The starting design, a 69-residue minibinder, lay with its strands and first helix against two helices and a loop of a DUF952 domain-containing protein from Pseudomonadota. All structures and outcomes here were computed, not measured.

Target: MKNKTYKVLTLEEWDKAQKSGSIITTLDQKDGFVHLSNASQLSATLSLYFSTQEKVILLQLEQSMIDKNLKFEAPMQPNKRLGKFPHFYDDLKTNMVLKIWHLERTAFNLPEEVLLQAENT

Starting design: QRTRYTHLVVYLPDEAGGEVVVVLQIAKYPDGRVRAWSAEAEENLEELTPEQREHYREARRAAIRAARQ

Predicted structure:
């Protein structure tokens, strides 16, 4: 019933995360928190930041493991995005992942359950 | 018969030269109805200027017309 939280990674980023056990991108390291999305934010995230990727990895996180360390904040350099985004202020581990989808560029159609959650907001 | 989804990236300019990006989800339902909306825009309408809201409405209308053709 509560909002669900997602992370988008390139294939390389997901491979690195699986080897290290920690999910963190170069941008996350620079900013000091893990950048996440809710369902309504994913389409623009994919379109703006992942448009050149042939495939991406979409992770749904186990909400009960992350809620304590989430803050909803405006982007640090907010030029083109509306709203506030979930930022995770701790080490995001691969064992905190609930669901994994492999999405292809030509069909960056979000999984139906994600689309339904976005519609209900 | 299933709802069919497509999407469209939309840029919403303002008079100051800024812009905001949203993605319109476009749904064509089995009964023939068409819906075009952005959850980000709808959740944050107060962050849009009047000009940006008008551009958003125009983009929705255009997407609905295109989907019905």
């Amino acid at each position: 019933m509560k909002n669900k939280t997602y992370k988008v990674l390139t294939l390389e980023e997901w491979d690195k995360a699986q080897k290290s056990g920690s999910i963190i991108t170069t941008l996350d390291q620079k900013d000091g928190f893990v950048h996440l999305s809710n369902a309504s934010q994913l389409s623009a995230t994919l379109s703006l930041y992942f448009s050149t990727q042939e495939k991406v990895i979409l992770l749904q996180l186990e909400q009960s493991m992350i809620d304590k360390n989430l803050k909803f904040e405006a982007p640090m350099q907010p030029n083109k995005r509306l709203g506030k985004f979930p930022h995770f202020y701790d080490d995001l581990k691969t064992n905190m992942v609930l669901k994994i989808w492999h999405l292809e560029r030509t069909a960056f159609n979000l999984p139906e359950e994600v689309l339904l959650q976005a519609e209900n907001t | 018969q299933r709802t069919r989804y497509t999407h469209l990236v939309v840029y919403l300019p303002d008079e100051a030269g800024g812009e905001v990006v949203v993605v319109l989800q476009i749904a064509k339902y089995p009964d023939g109805r068409v819906r075009a909306w952005s959850a980000e825009a709808e959740e944050n309408l107060e962050e849009l200027t009047p000009e940006q809201r008008e551009h958003y409405r125009e983009a929705r209308r255009a997407a609905i017309r295109a989907a019905r053709q």

The binder's second strand ran from the target loop at Lys80 and Leu82 to the target helix bearing Ser43 and Ala44. Its first and third strands reached the other helix, at target Leu115 and Glu119.

The first mutant changed the binder's Thr6 to Ser, at a first-strand position without lasting target contact. Computed binding held level, and serine was equally unengaged, so the starting sequence remained the working design.

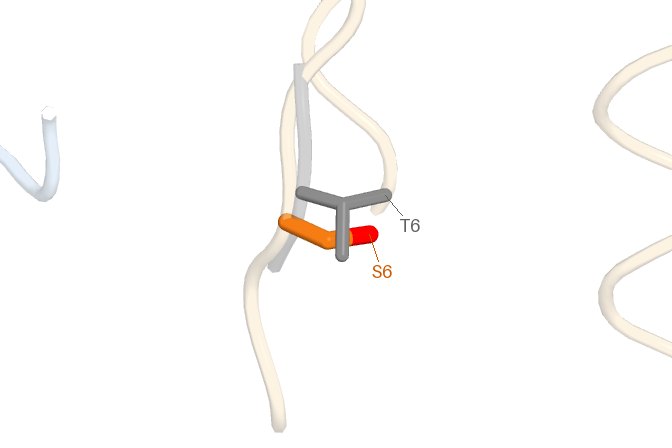
Thr6 to Ser, old side chain gray and new orange, with no target residue (blue in other close-ups) near enough to draw. Only one of the repeated predictions is pictured each time, with dashes for its possible hydrogen bonds; the text follows the consensus of the predictions, so the two can differ.

Val20 to Gln, Val23 to His and Glu40 to Trp came together. The second-strand valines had touched target Leu82, Ser43 and Ala44, while helical Glu40 paired with target Arg81. Computed binding fell sharply, and no reliable placement emerged. Crowding and the lost salt bridge may both have contributed.

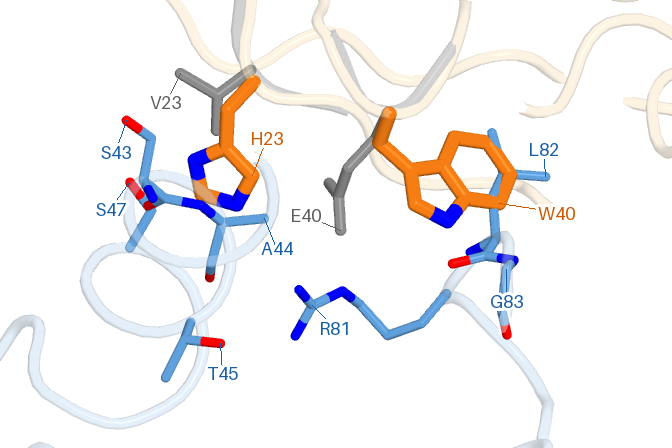
Val23 to His and Glu40 to Trp, overlaid on the earlier pose near target Ser43, Ala44 and Arg81.

Val21 to Trp altered a residue that touched target Leu48 and shared a backbone hydrogen bond with target Lys80, while Trp37 to Glu replaced a ring lying against target Glu119. The mutant was expected to be a weaker binder. Its position was uncertain, but excess bulk and repulsion between glutamates were plausible causes.

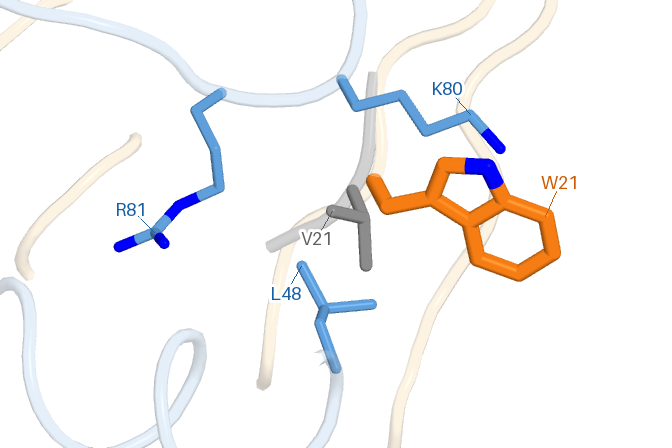
Val21 to Trp beside target Leu48, Lys80 and Arg81.

Val21 to Gln, Glu40 to Lys and Asn44 to Met changed partners of target Leu48, Arg81 and Leu82, respectively. Computed binding dropped steeply, leaving no trustworthy complex. Possibly lysine repelled the arginine, and glutamine suited the nonpolar contact poorly.

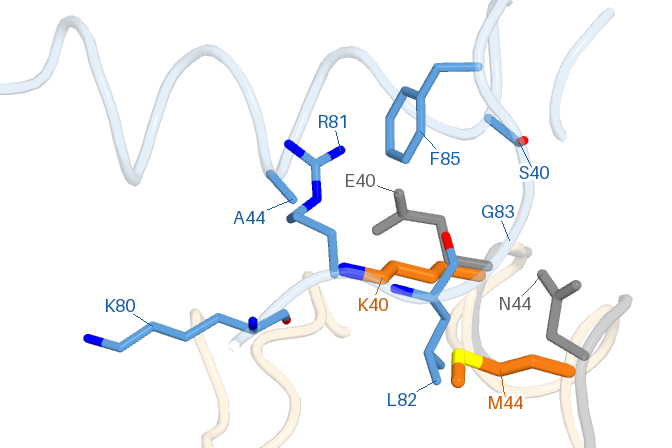
Glu40 to Lys and Asn44 to Met, overlaid on the earlier pose near target Arg81 and Leu82.

Glu19 to Asp and Val20 to Asp affected neighbours that had grazed target Asn79 and Lys80 and rested on target Leu82, respectively. Computed binding went down. No dependable pose remained, though a carboxylate would presumably make a poor partner for leucine.

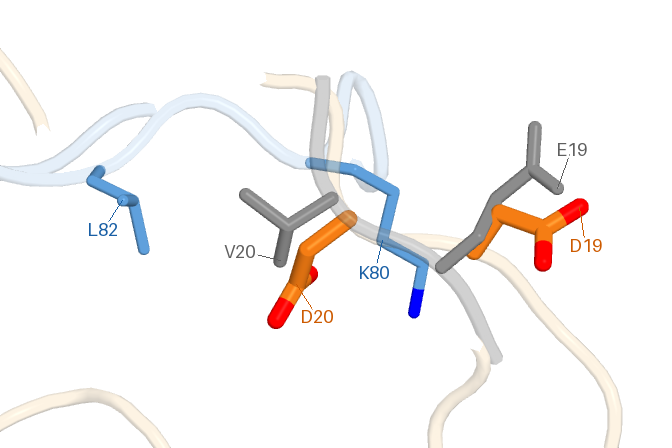
Glu19 to Asp and Val20 to Asp near target Lys80 and Leu82.

Glu19 to Trp, at the edge of the target loop, accompanied Gln25 to Met, where glutamine had skimmed target Ser43 and Leu115. Predicted binding was essentially unchanged. Both replacements kept the same faint contacts, suggesting little dependence on either side chain.

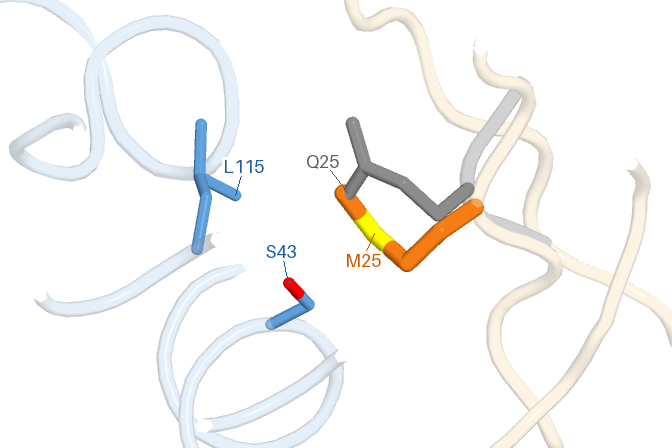
Gln25 to Met near target Ser43 and Leu115.

Another mutant combined His7 to Leu, Trp37 to Ile, Glu40 to Trp and Glu47 to Trp. The original residues had, in order, brushed target Phe108, covered Glu119, paired with Arg81 and hydrogen-bonded to the Gly83 backbone. A much weaker binder was predicted, with no settled pose. Trading polar contacts for bulky rings may have been costly.

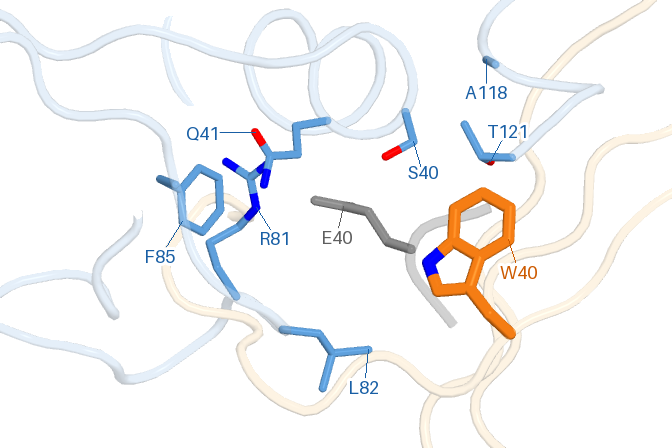
Glu40 to Trp, overlaid on the earlier pose near target Gln41 and Arg81.

Val20 to Tyr enlarged a side chain resting on target Leu82. Computed binding scarcely moved. Tyrosine kept that contact and also reached target Lys80 and Arg81, so the loop apparently accommodated a ring without rewarding it.

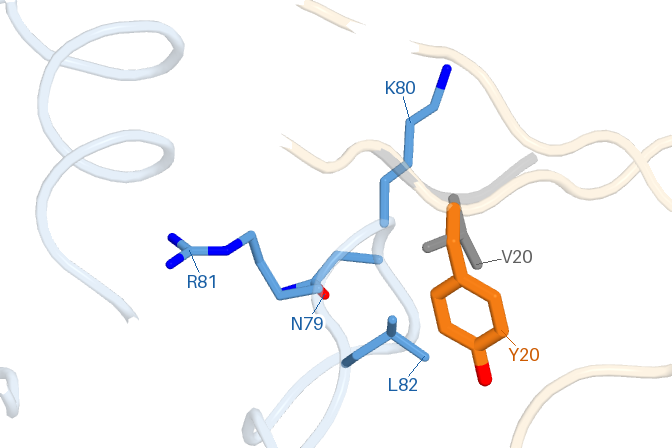
Val20 to Tyr beside target Lys80, Arg81 and Leu82.

Arg2 to Glu, His7 to Ser and Val23 to Thr changed an unengaged loop residue, a light contact with target Phe108 and Asn109, and the valine against target Ser43 and Ala44. The prediction stayed about the same. Thr23 hydrogen-bonded to the target's Ala44 backbone, but the binder shifted and its helix lost contacts with target Ser40 and Gln41, perhaps cancelling any gain. No mutation had yet been kept.

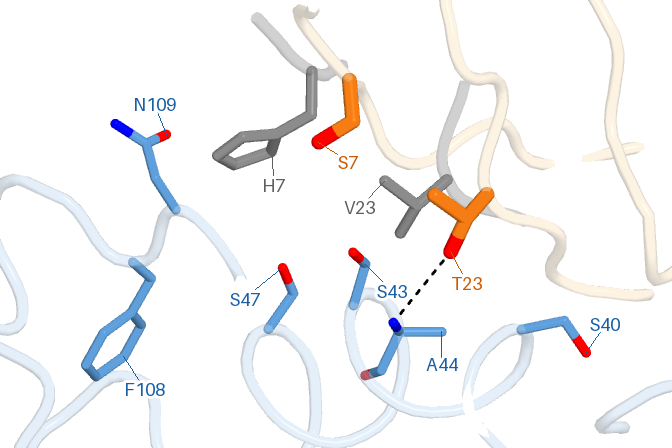
Val23 to Thr and His7 to Ser near target Ser43, Ala44 and Phe108.

Leu8 to Gln, Val23 to Ser and Gln25 to Met followed. Leu8 had lacked a steady partner, Val23 lay on target Ser43 and Ala44, and Gln25 grazed target Ser43 and Leu115. Computed binding went up, and this became the working design. Ser23 hydrogen-bonded to the backbone of target Ser40, Ser43 and Ala44, while Met25 lightly touched target Leu115 and Ala118. The binder's His7 and Gln8 backbone bonded to target Ser43, although its helix lost contacts with target Ser40 and Gly83. A small hydroxyl may have let the strands settle closer, but no mutation was tested alone.

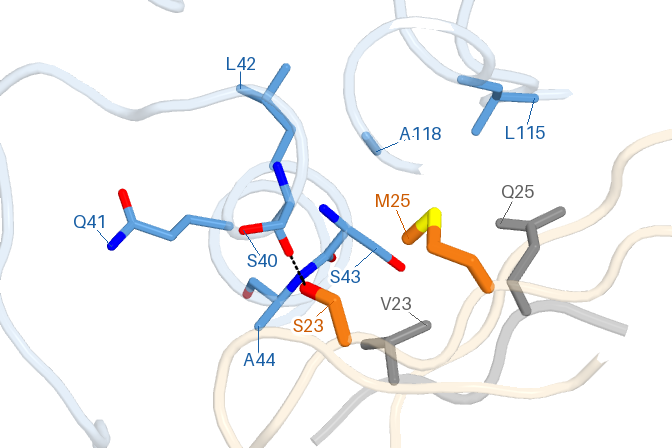
Val23 to Ser and Gln25 to Met near target Ser40, Ser43, Ala44 and Leu115.

Ser23 to Asn replaced that hydroxyl, and Tyr29 to Asn removed a second-strand ring hydrogen-bonded to target Glu119. Weaker binding was expected. Asn23 touched target Ser43 without the backbone bonds, and Asn29 made no lasting contact. Either loss could have accounted for the decline.

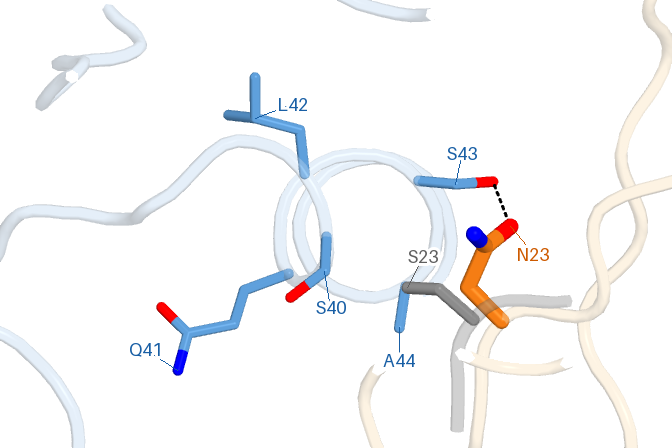
Ser23 to Asn beside target Ser40, Ser43 and Ala44.

Arg2 to Met and Glu40 to Pro replaced salt-bridge partners of target Glu112 and Arg81, while Ser23 to Lys and Met25 to Arg put charges by target Ser43 and Leu115. Computed binding went far down, and the binder could not be placed reliably. Lysine probably outgrew the serine's space, and proline may have disturbed the binder's helix.

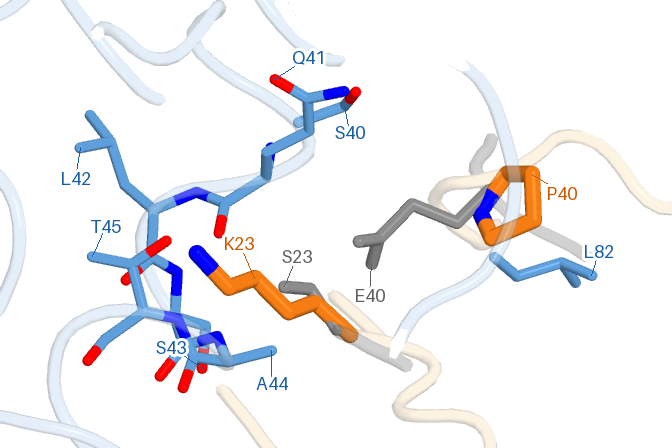
Ser23 to Lys and Glu40 to Pro, overlaid on the earlier pose near target Ser40, Gln41 and Ser43.

Gln8 to Arg, Glu19 to Ala, Tyr29 to Arg and Glu47 to Asp altered residues touching target Ser43, Lys80, Glu119 and Leu82, respectively. This mutant was expected to bind more weakly. The hydrogen bonds from binder positions 8 and 29 disappeared, and the shorter Asp47 hardly reached target Leu82. Several small losses may have added up.

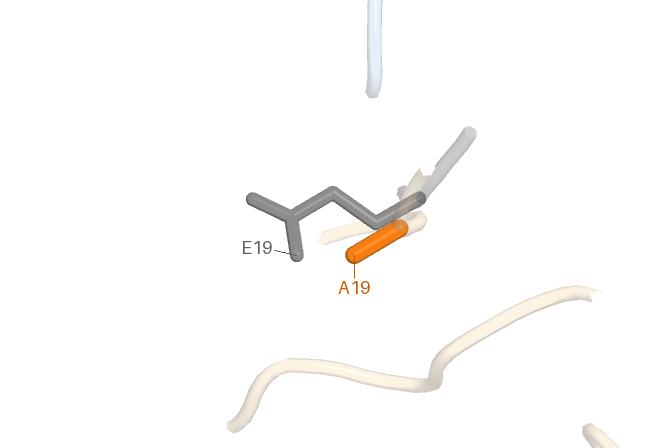
Glu19 to Ala, with no target residue near enough to draw.

His7 to Trp and Val9 to Tyr enlarged two first-strand residues. Histidine had hydrogen-bonded to target Ser43 and the backbone of Phe108 and Leu110, while valine lay against target Ser43, Ala44 and Ser47. Computed binding fell heavily. The binder shifted, Trp7 packed without those bonds, and Tyr9 retained only target Ser47, suggesting too little room for the larger rings.

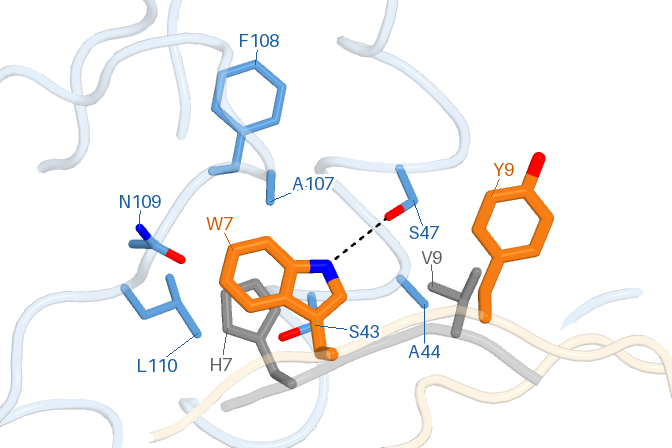
His7 to Trp and Val9 to Tyr near target Ser43, Ser47, Phe108 and Leu110.

His7 to Ala, made alone, removed the same hydrogen-bonding ring. The result was expected to be a stronger binder and was kept. Ala7 only brushed target Ser43 and Leu115, and binder Gln8 lost its backbone bond, so the contacts did not explain the gain. Histidine may have cost more in crowding or desolvation than its bonds repaid.

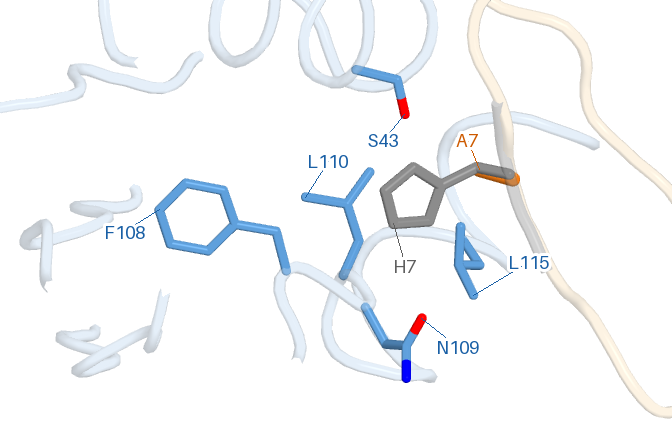
His7 to Ala near target Ser43, Leu110 and Leu115.

Tyr5 to Arg replaced a first-strand ring that lay on target Leu115 and Leu116 and hydrogen-bonded to Glu119; Leu45 to Arg changed a helical residue outside the interface. Computed binding rose, and both entered the working design. Arg5 kept the leucine contacts and formed salt bridges with target Glu112 and Glu119, whereas Arg45 stayed unengaged. A long aliphatic stem with a positive tip plausibly suited this oily, acid-flanked patch, though the mutations were not separated.

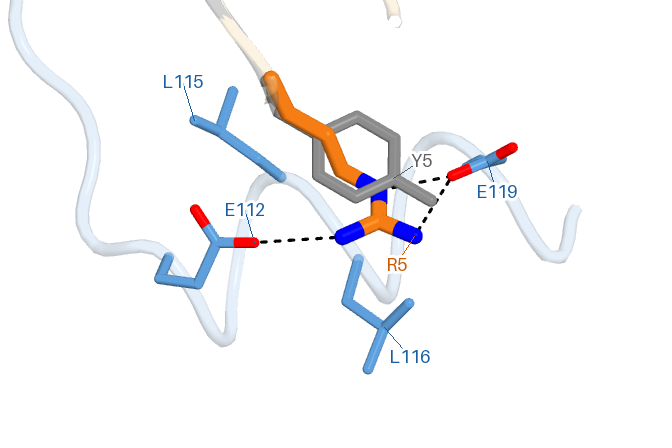
Tyr5 to Arg beside target Glu112, Leu115, Leu116 and Glu119.

Thr6 to Ser, Tyr11 to Thr and Gly18 to Asn in the strands joined Arg57 to Glu in the second helix. Thr6 had grazed target Leu115 and Tyr11 had hydrogen-bonded to target Ser47; the others had no steady partners. Computed binding went up, and all four were retained. Ser6 still grazed the leucine, Thr11 lost the bond, and target Leu82 exchanged contact with binder Val20 for Glu47. These changes offered no clear explanation.

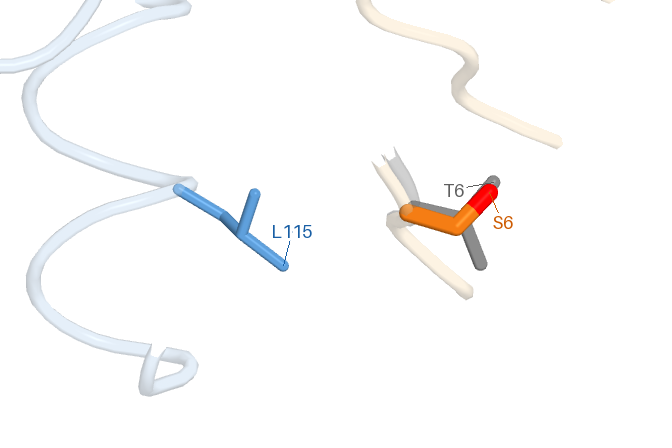
Thr6 to Ser near target Leu115.

That mutant was the best overall, with a confidently modelled interface and far stronger predicted binding than the start. It carried Arg5, Ser6, Ala7, Gln8, Thr11, Asn18, Ser23, Met25, Arg45 and Glu57.

Final design: QRTRRSAQVVTLPDEAGNEVVVSLMIAKYPDGRVRAWSAEAEENREELTPEQREHYEEARRAAIRAARQ

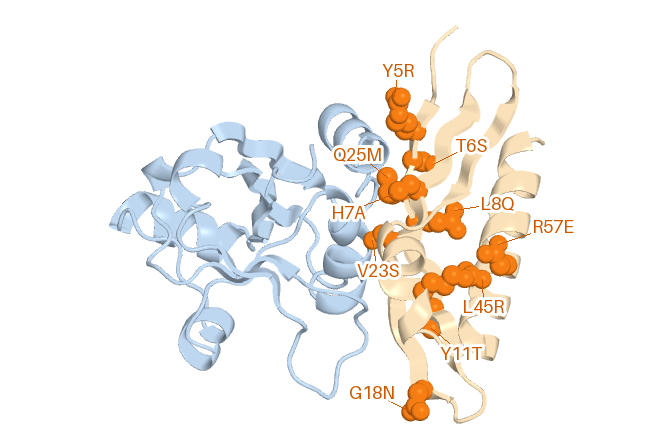
The final complex, target pale blue and binder pale orange, with side chains that differ from the start as orange spheres.

Against the target helix spanning Ser40 to Ser47, the predictions favored small binder side chains: alanine at 7, valine at 9, and serine at 23 to bond with the backbone. At the target's Leu115 and Glu119, they favored nonpolar packing combined with a positive charge or hydrogen-bond donor, supplied by binder Arg5, Met25, Tyr29 and Trp37. Along the target loop, the favored design kept Val21 backbone-bonded to target Lys80, Glu19 and Glu40 paired with target Lys80 and Arg81, and Val22, Asn44, Glu47 and Leu48 around target Leu82.

The changes to avoid were all tested in combination, so individual blame remained uncertain. The predictions disfavored mutants with larger rings at binder positions 7, 9 or 21, aspartate at 20, or asparagine, histidine or lysine at 23, as well as those that gave up Tyr29, Trp37 or Glu40.